The target is an SMI1/KNR4 family protein from Paramormyrops kingsleyae.

Target sequence: MIFNFIWQNKLLFTDSKELPKLVKKYNGLEIKLKEPKGYAVRITDLNGTVYWGRDEMLESWSELYLPESTEMVVIGAIDNFPSLAEGLQLIVLVDSQGKVYFYENEVLHLIAESLEDFFEEGAKSPPIKSYEYGQCL

Starting minibinder sequence: PSLKERLKERLKELFKILKEVPDEKVEEAKEMLESLYEAVKEANEKIDDPEIARMLRMVKTMRKRFKHKRKMMYKRKGLPNPDGDDN

Predicted structure:
């Protein structure tokens, strides 16, 4: 509860260029979500995820899924999430416009229009839109 | 069809192929990807077009992802990577 409050207050004044610094500062913090209920985002950059050391994944998320190229920042992961594919981890990404995505199994799911909405109301279910690998074309 | 349209269609086809590459097709997929990379790279050198430049970025990113996938396939099978290095 208190960590969610502090995190949300910091987000009010963080733009996309400052977001990686905030992620580094609060690395390891677990922030409970309203949706999906019973899960938390563990704040981390790429290197705290199953994709550690794979900078090409950041390029891939930026270039290969969305109709327009956009920079992506990893802000965390949801551990032990039920999945039909590889691992049990959702990767949480933010684009340059502040939109929030879950990544799992070669799909980017747009699940919130802003960071504030994501941490206040949780992820949209079903996702606002989903983008498969190669859907950039 | 124009050169740009041909490259786009080939890139779409390659995305479908690379999505699910069985182990026995990994070397063939690698050669297809390298061939398209060279074609898009040459087109970008000859034509100043932002769409071609974007296709080049896409193919470069696809190459990096596939290099990792191929490396992991050889590691999983306990076979030496034909490239020799792990970079």

All structures and effects described here come from computation, and none has been measured in an experiment.

The first trial combines L11A, R54E and K64V. Binder Leu11 touches target Leu137, binder Arg54 hydrogen-bonds to the backbone of target Glu63, Leu66 and Pro67, and binder Lys64 forms a salt bridge with target Glu59. Predicted affinity falls sharply, and the variant cannot be placed reliably. Removing two positive charges and adding a negative one probably suits this acidic surface poorly.

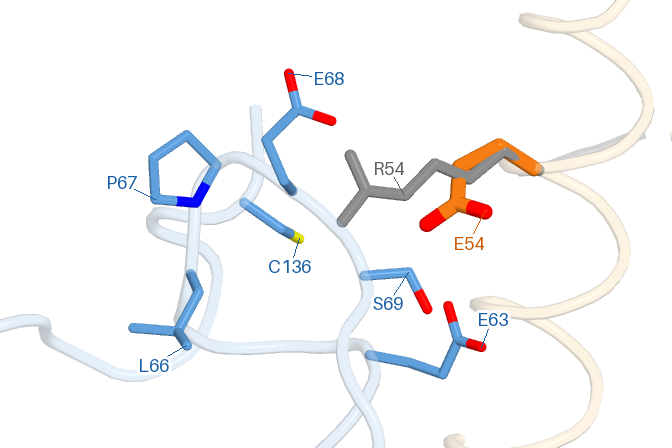
R54E, overlaid on the earlier pose near target Glu63, Leu66 and Pro67, with the old side chain gray, the new one orange and target residues blue. Each close-up shows one of several predicted models, with close polar atoms joined by dashes; the text follows the consensus of the predictions, so the two can differ.

The next trial makes K12R, F15Y and R65H. Binder Lys12 touches target Leu137, Phe15 lies against the target's Leu64 and Tyr133-to-Leu137 loop, and Arg65 bonds to target Ser60, Tyr65 and Glu106. The set is predicted to be severely damaging. No dependable binding mode emerges, although a short, mostly neutral histidine would hardly be expected to replace arginine's polar network.

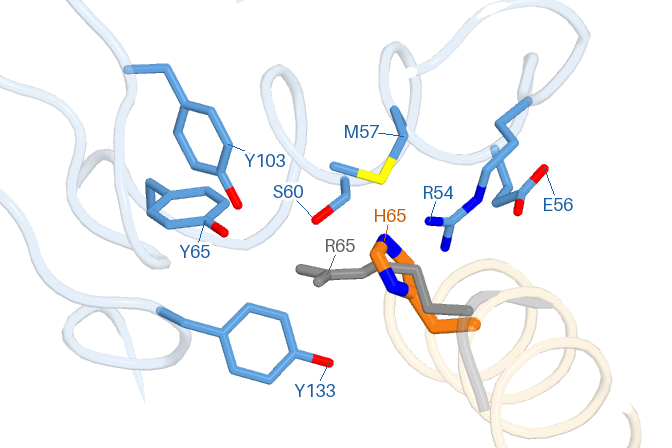
R65H beside target Met57, Ser60, Tyr65 and Tyr133.

K8M and M58F follow. Binder Lys8 only grazes target Leu137, while Met58 rests on target Leu64, Cys136 and Leu137. Predicted affinity rises, and this design becomes the template for further substitutions. Met8 makes no lasting contact and Phe58 keeps methionine's partners, while binder Phe15 loses some contacts and Lys19 its salt bridge to target Glu132. The contacts do not explain the gain.

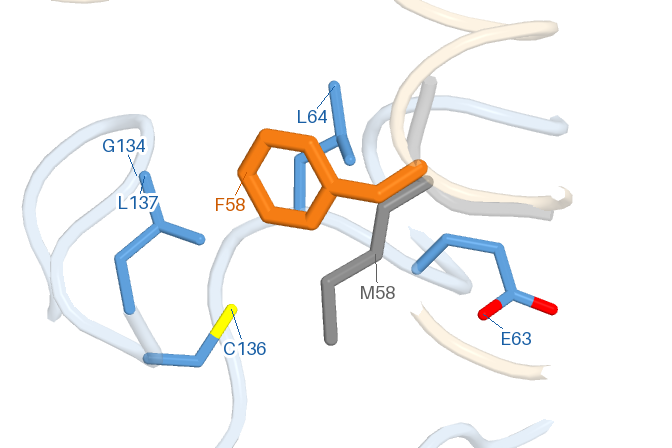
M58F among target Leu64, Cys136 and Leu137.

R65K is tried alone. Binder Arg65, in the third helix, hydrogen-bonds to target Ser60 and Tyr65, pairs with Glu106 and touches Met57 and Tyr133. The substitution is predicted to be damaging. Lysine retains only Ser60 and Tyr133. Since the charge is unchanged, the site appears to need arginine's reach and its broad guanidinium group, which can bond to several partners at once.

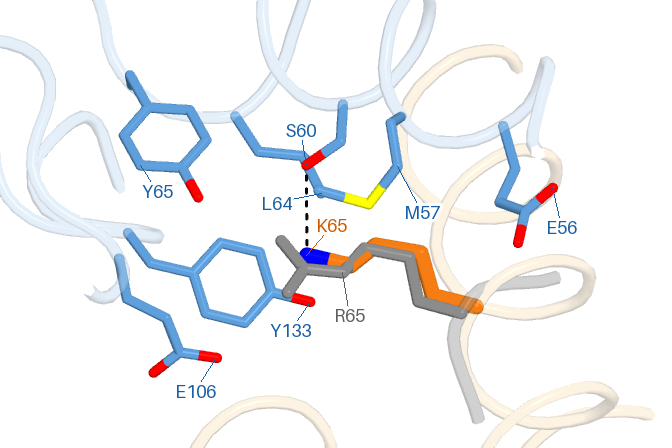
R65K with target Ser60, Tyr65, Glu106 and Tyr133.

T61V alters a third-helix residue of the binder that sits against target Glu59, Ser60 and Leu64. It is predicted to be advantageous and enters the template. Valine touches the same residues with nearly the same shape, but has a methyl in place of the hydroxyl. That probably suits the neighboring leucine and avoids burying a polar group with no evident partner.

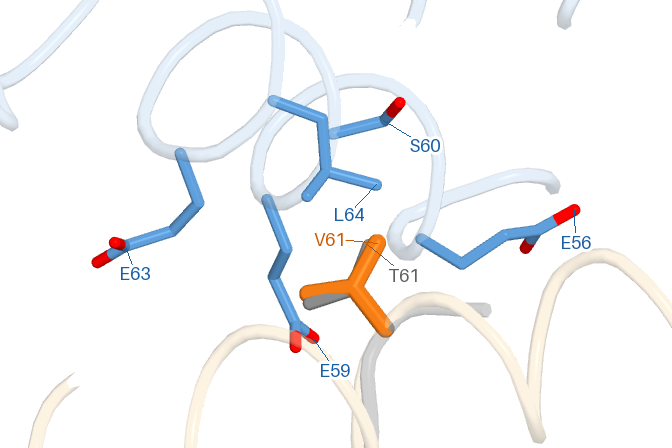
T61V against target Glu59, Ser60 and Leu64.

The next pair is R54I and K64S. Binder Arg54 bonds to the backbone of target Pro67 and touches Glu68, while Lys64 lies along target Glu56 and pairs with Glu59. Predicted affinity drops steeply. Ile54 has no stable contact, Ser64 reaches only Glu56, and binder Phe58 loses target Cys136. Both positions plausibly need long, basic side chains.

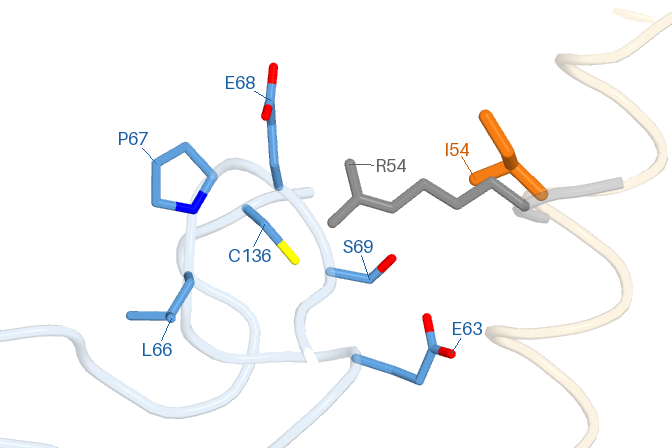
R54I near target Glu63, Pro67 and Glu68.

R57Q, V61I and H68N come together. Binder Arg57 forms a salt bridge with target Glu63, Val61 meets target Glu59, Ser60 and Leu64, and His68 hydrogen-bonds to the target's Arg54. Here predicted affinity falls. Gln57 scarcely reaches Glu63, and Asn68 touches the arginine without bonding to it. Ile61 adds contact with Glu63, but the lost polar interactions may outweigh it.

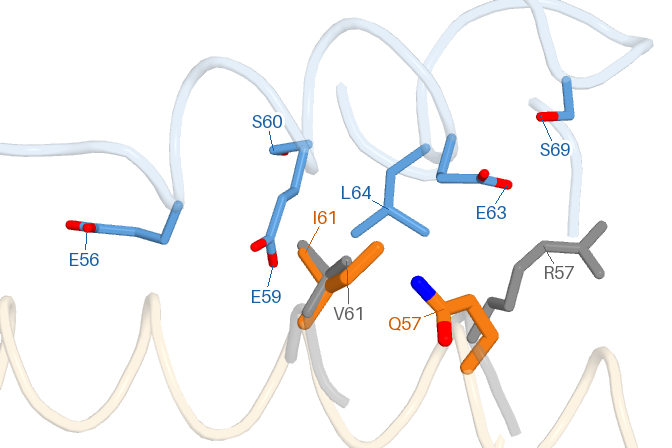
V61I and R57Q facing target Glu59, Ser60, Glu63 and Leu64.

E13L and P50E change residues in the binder's first and third helices, neither in regular contact with the target. A large fall in affinity is predicted, and the complex becomes uncertain. Contacts offer no explanation, though an effect on the binder's own fold is possible.

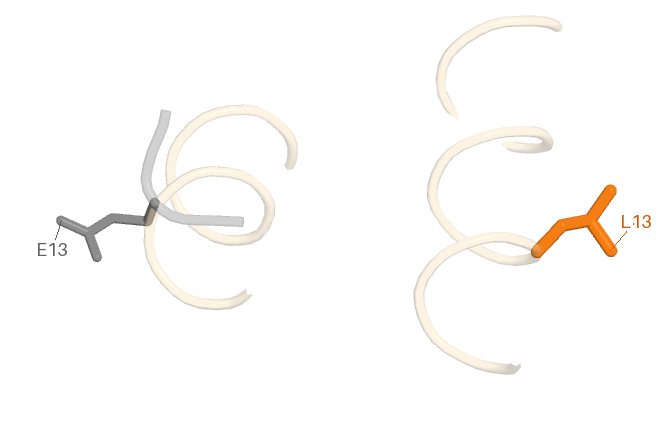
E13L overlaid on the earlier pose, with no target residue close enough to draw.

Another trial joins F15H and V61L. Binder Phe15 lies on target Tyr133, Gly134 and Leu137, and Val61 on Glu59, Ser60 and Leu64. The pair is predicted to be very damaging. His15 keeps its neighbors and gains a hydrogen bond to the Tyr133 backbone. Leu61 trades Ser60 for Glu63, while binder Lys64 and Arg65 each lose some contact. The larger leucine may displace the helix, or histidine may be too polar for its site.

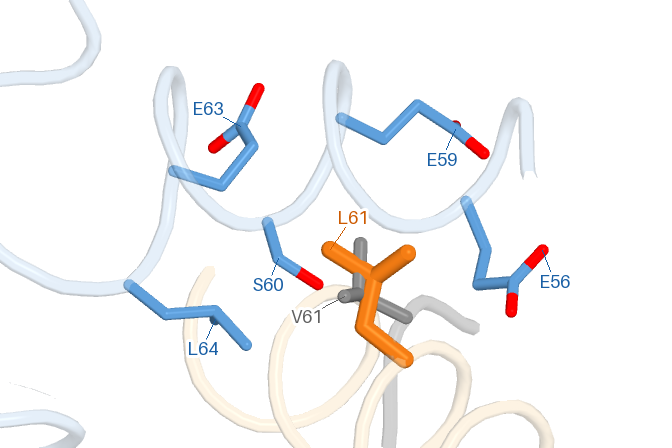
V61L beside target Glu59, Ser60, Glu63 and Leu64.

K19R, R54H and R65W are tested next. Binder Lys19 brushes target Tyr133, Arg54 bonds to the Pro67 backbone, and Arg65 links target Ser60, Tyr65 and Glu106. Predicted affinity falls a long way, with no trustworthy placement of the binder. Rings probably cannot reproduce the charge and hydrogen bonding of the two arginines.

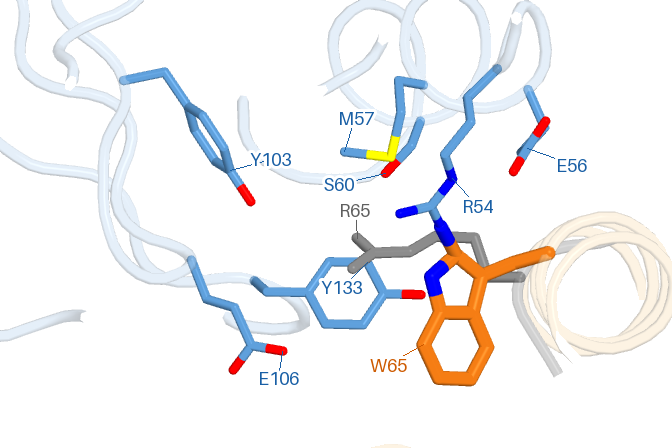
R65W near target Ser60, Glu106 and Tyr133.

The following trial makes E20N, F58M and H68Y. Binder Glu20, in a loop, has no persistent target contact, Phe58 covers target Leu64, Cys136 and Leu137, and His68 bonds to target Arg54. The combination is predicted to be advantageous and becomes the template. Asn20 stays clear, the restored Met58 touches both leucines, and Tyr68 lies against the target arginine without a hydrogen bond. Binder Arg54 also regains its bond to the Glu63 backbone. A favorable ring–arginine contact or one less negative charge could help, but no substitution is isolated.

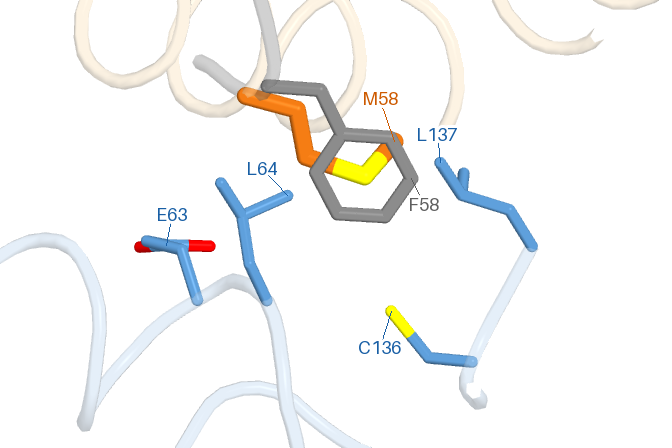
F58M with target Leu64, Cys136 and Leu137.

F15R and K64N replace the binder's ring on target Tyr133, Gly134 and Leu137 and its lysine at Glu56 and Glu59. The predicted loss of affinity is large. Arg15 bonds to the Gly134 backbone but leaves Tyr133, and Asn64 offers Glu59 only a neutral hydrogen bond. These bonds seem poor compensation for aromatic contact and a salt bridge.

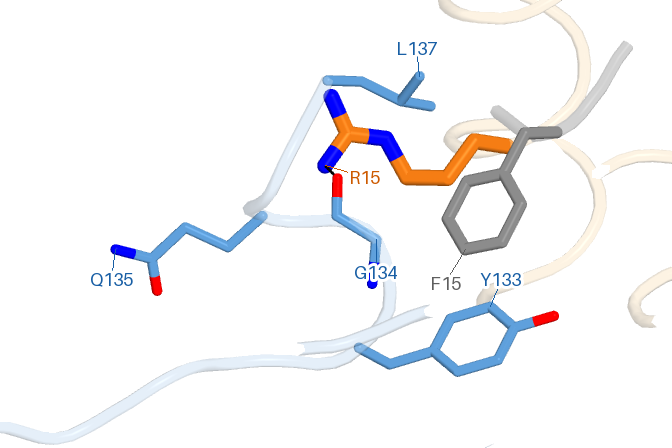
F15R beside target Tyr133, Gly134 and Leu137.

K64A is then paired with R65K, altering the binder's salt bridges to target Glu59 and Glu106. Together they are predicted to be highly damaging. Ala64 touches only Glu56 and Lys65 only Tyr133. The fall exceeds that for R65K alone on an earlier template, suggesting that Lys64 makes its own contribution.

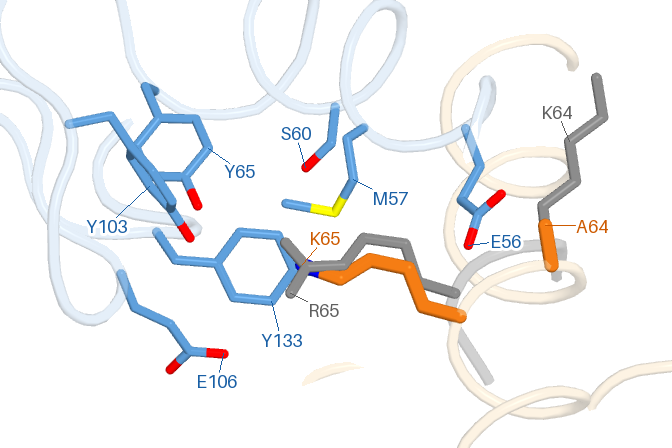
R65K and K64A near target Glu56, Ser60, Glu106 and Tyr133.

F15Y, R57L and K64R act on binder residues that meet the target's Tyr133 loop, Glu63 and Glu59, respectively. Predicted affinity declines greatly. Tyr15 keeps only Tyr133, and Leu57 touches more residues but cannot form a salt bridge. Arg64 pairs with Glu56 instead of Glu59 and approaches the like charge of target Arg54. Binder Arg54 also loses Pro67 and Glu68, so the interface may have shifted as a whole.

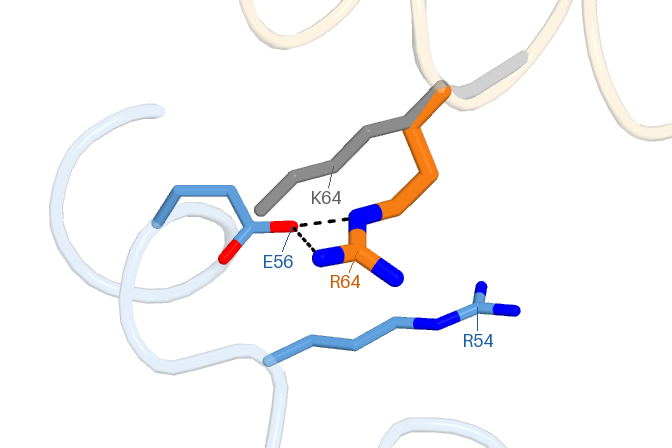
K64R near target Arg54 and Glu56, with the old binder overlaid on the new pose.

The next trial brings L11V, F15I and R57Y. Binder Leu11 and Phe15 share target Leu137, while Arg57 pairs with target Glu63. A severe loss is predicted, and the binder's position is unresolved. Smaller, β-branched residues may cover Leu137 poorly and weaken the first helix, and tyrosine lacks the charge to complement Glu63.

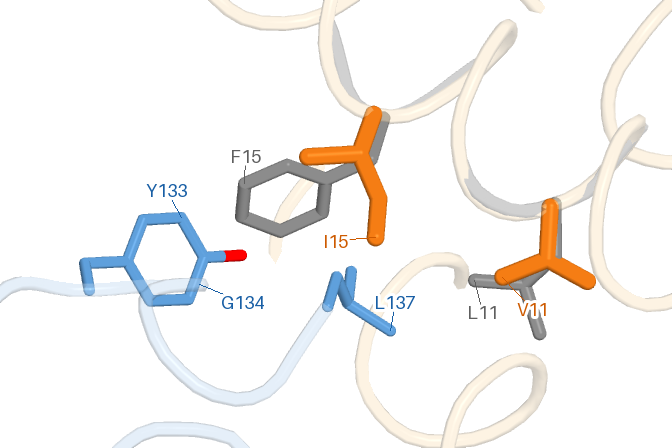
F15I and L11V overlaid on the earlier pose at target Tyr133, Gly134 and Leu137.

K64L alone replaces the binder lysine that runs past target Glu56 and pairs with Glu59. It is predicted to be strongly damaging, leaving no reliable model of the complex. Leucine favors helices, so the likelier cause is the loss of a positive charge beside the glutamates.

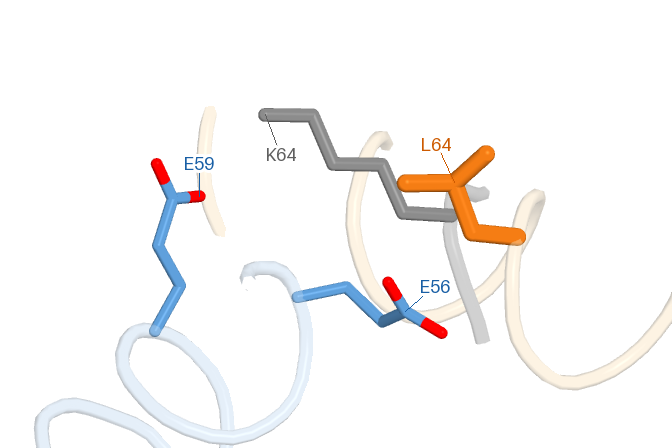
K64L with target Glu56 and Glu59.

R54Y is combined with Y68M. Binder Arg54 bonds to the backbone of target Glu63 and Pro67 and forms a salt bridge with Glu63, while Tyr68 rests on target Arg54. Predicted affinity plunges, and no convincing arrangement is found. Tyrosine probably cannot serve both backbone carbonyls and a carboxylate, though the ring lost at position 68 may also matter.

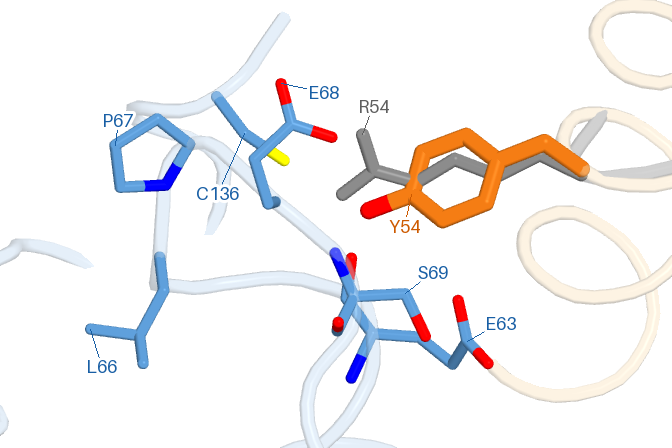
R54Y overlaid on the earlier pose near target Glu63, Pro67 and Glu68.

The best design overall is the template carrying K8M, E20N, T61V and H68Y. Its predicted affinity is far above that of the starting binder, and its interface is modelled with confidence.

Final sequence: PSLKERLMERLKELFKILKNVPDEKVEEAKEMLESLYEAVKEANEKIDDPEIARMLRMVKVMRKRFKYKRKMMYKRKGLPNPDGDDN

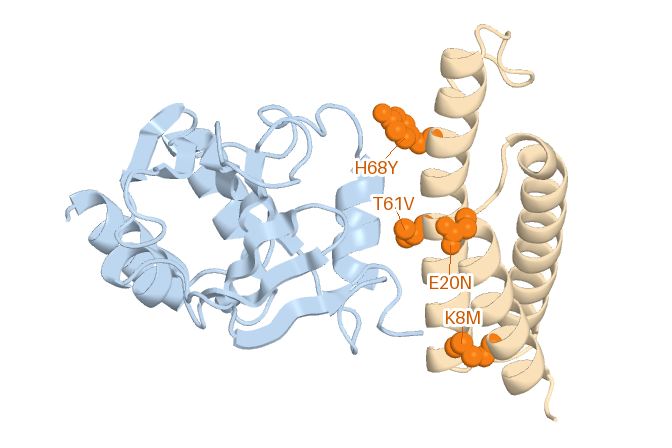
The whole final complex, with the target pale blue, the binder pale orange and side chains that differ from the start as orange spheres.

The predictions favor a binder whose third helix presents basic side chains to the target's acidic face: Arg54 for Glu63 and the nearby backbone, Arg57 for Glu63, Lys64 for Glu59, and Arg65 for Ser60, Tyr65 and Glu106. Single substitutions support Lys64 and Arg65, whereas the evidence for Arg54 and Arg57 comes from combinations.

Among these charges, the predictions favor compact, nonpolar Val61 against target Leu64. Methionine or phenylalanine can cover the target leucines from position 58, and Tyr68 is compatible with target Arg54. On the binder's first helix, Leu11, Lys12 and Phe15 meet target Leu137, with the phenyl ring extending to Tyr133 and Gly134.

The models argue against neutralizing the basic positions or assuming that lysine and arginine are interchangeable. Designs that replace Phe15 or enlarge Val61 also fare poorly, always alongside other substitutions, and even changes away from the interface can be costly.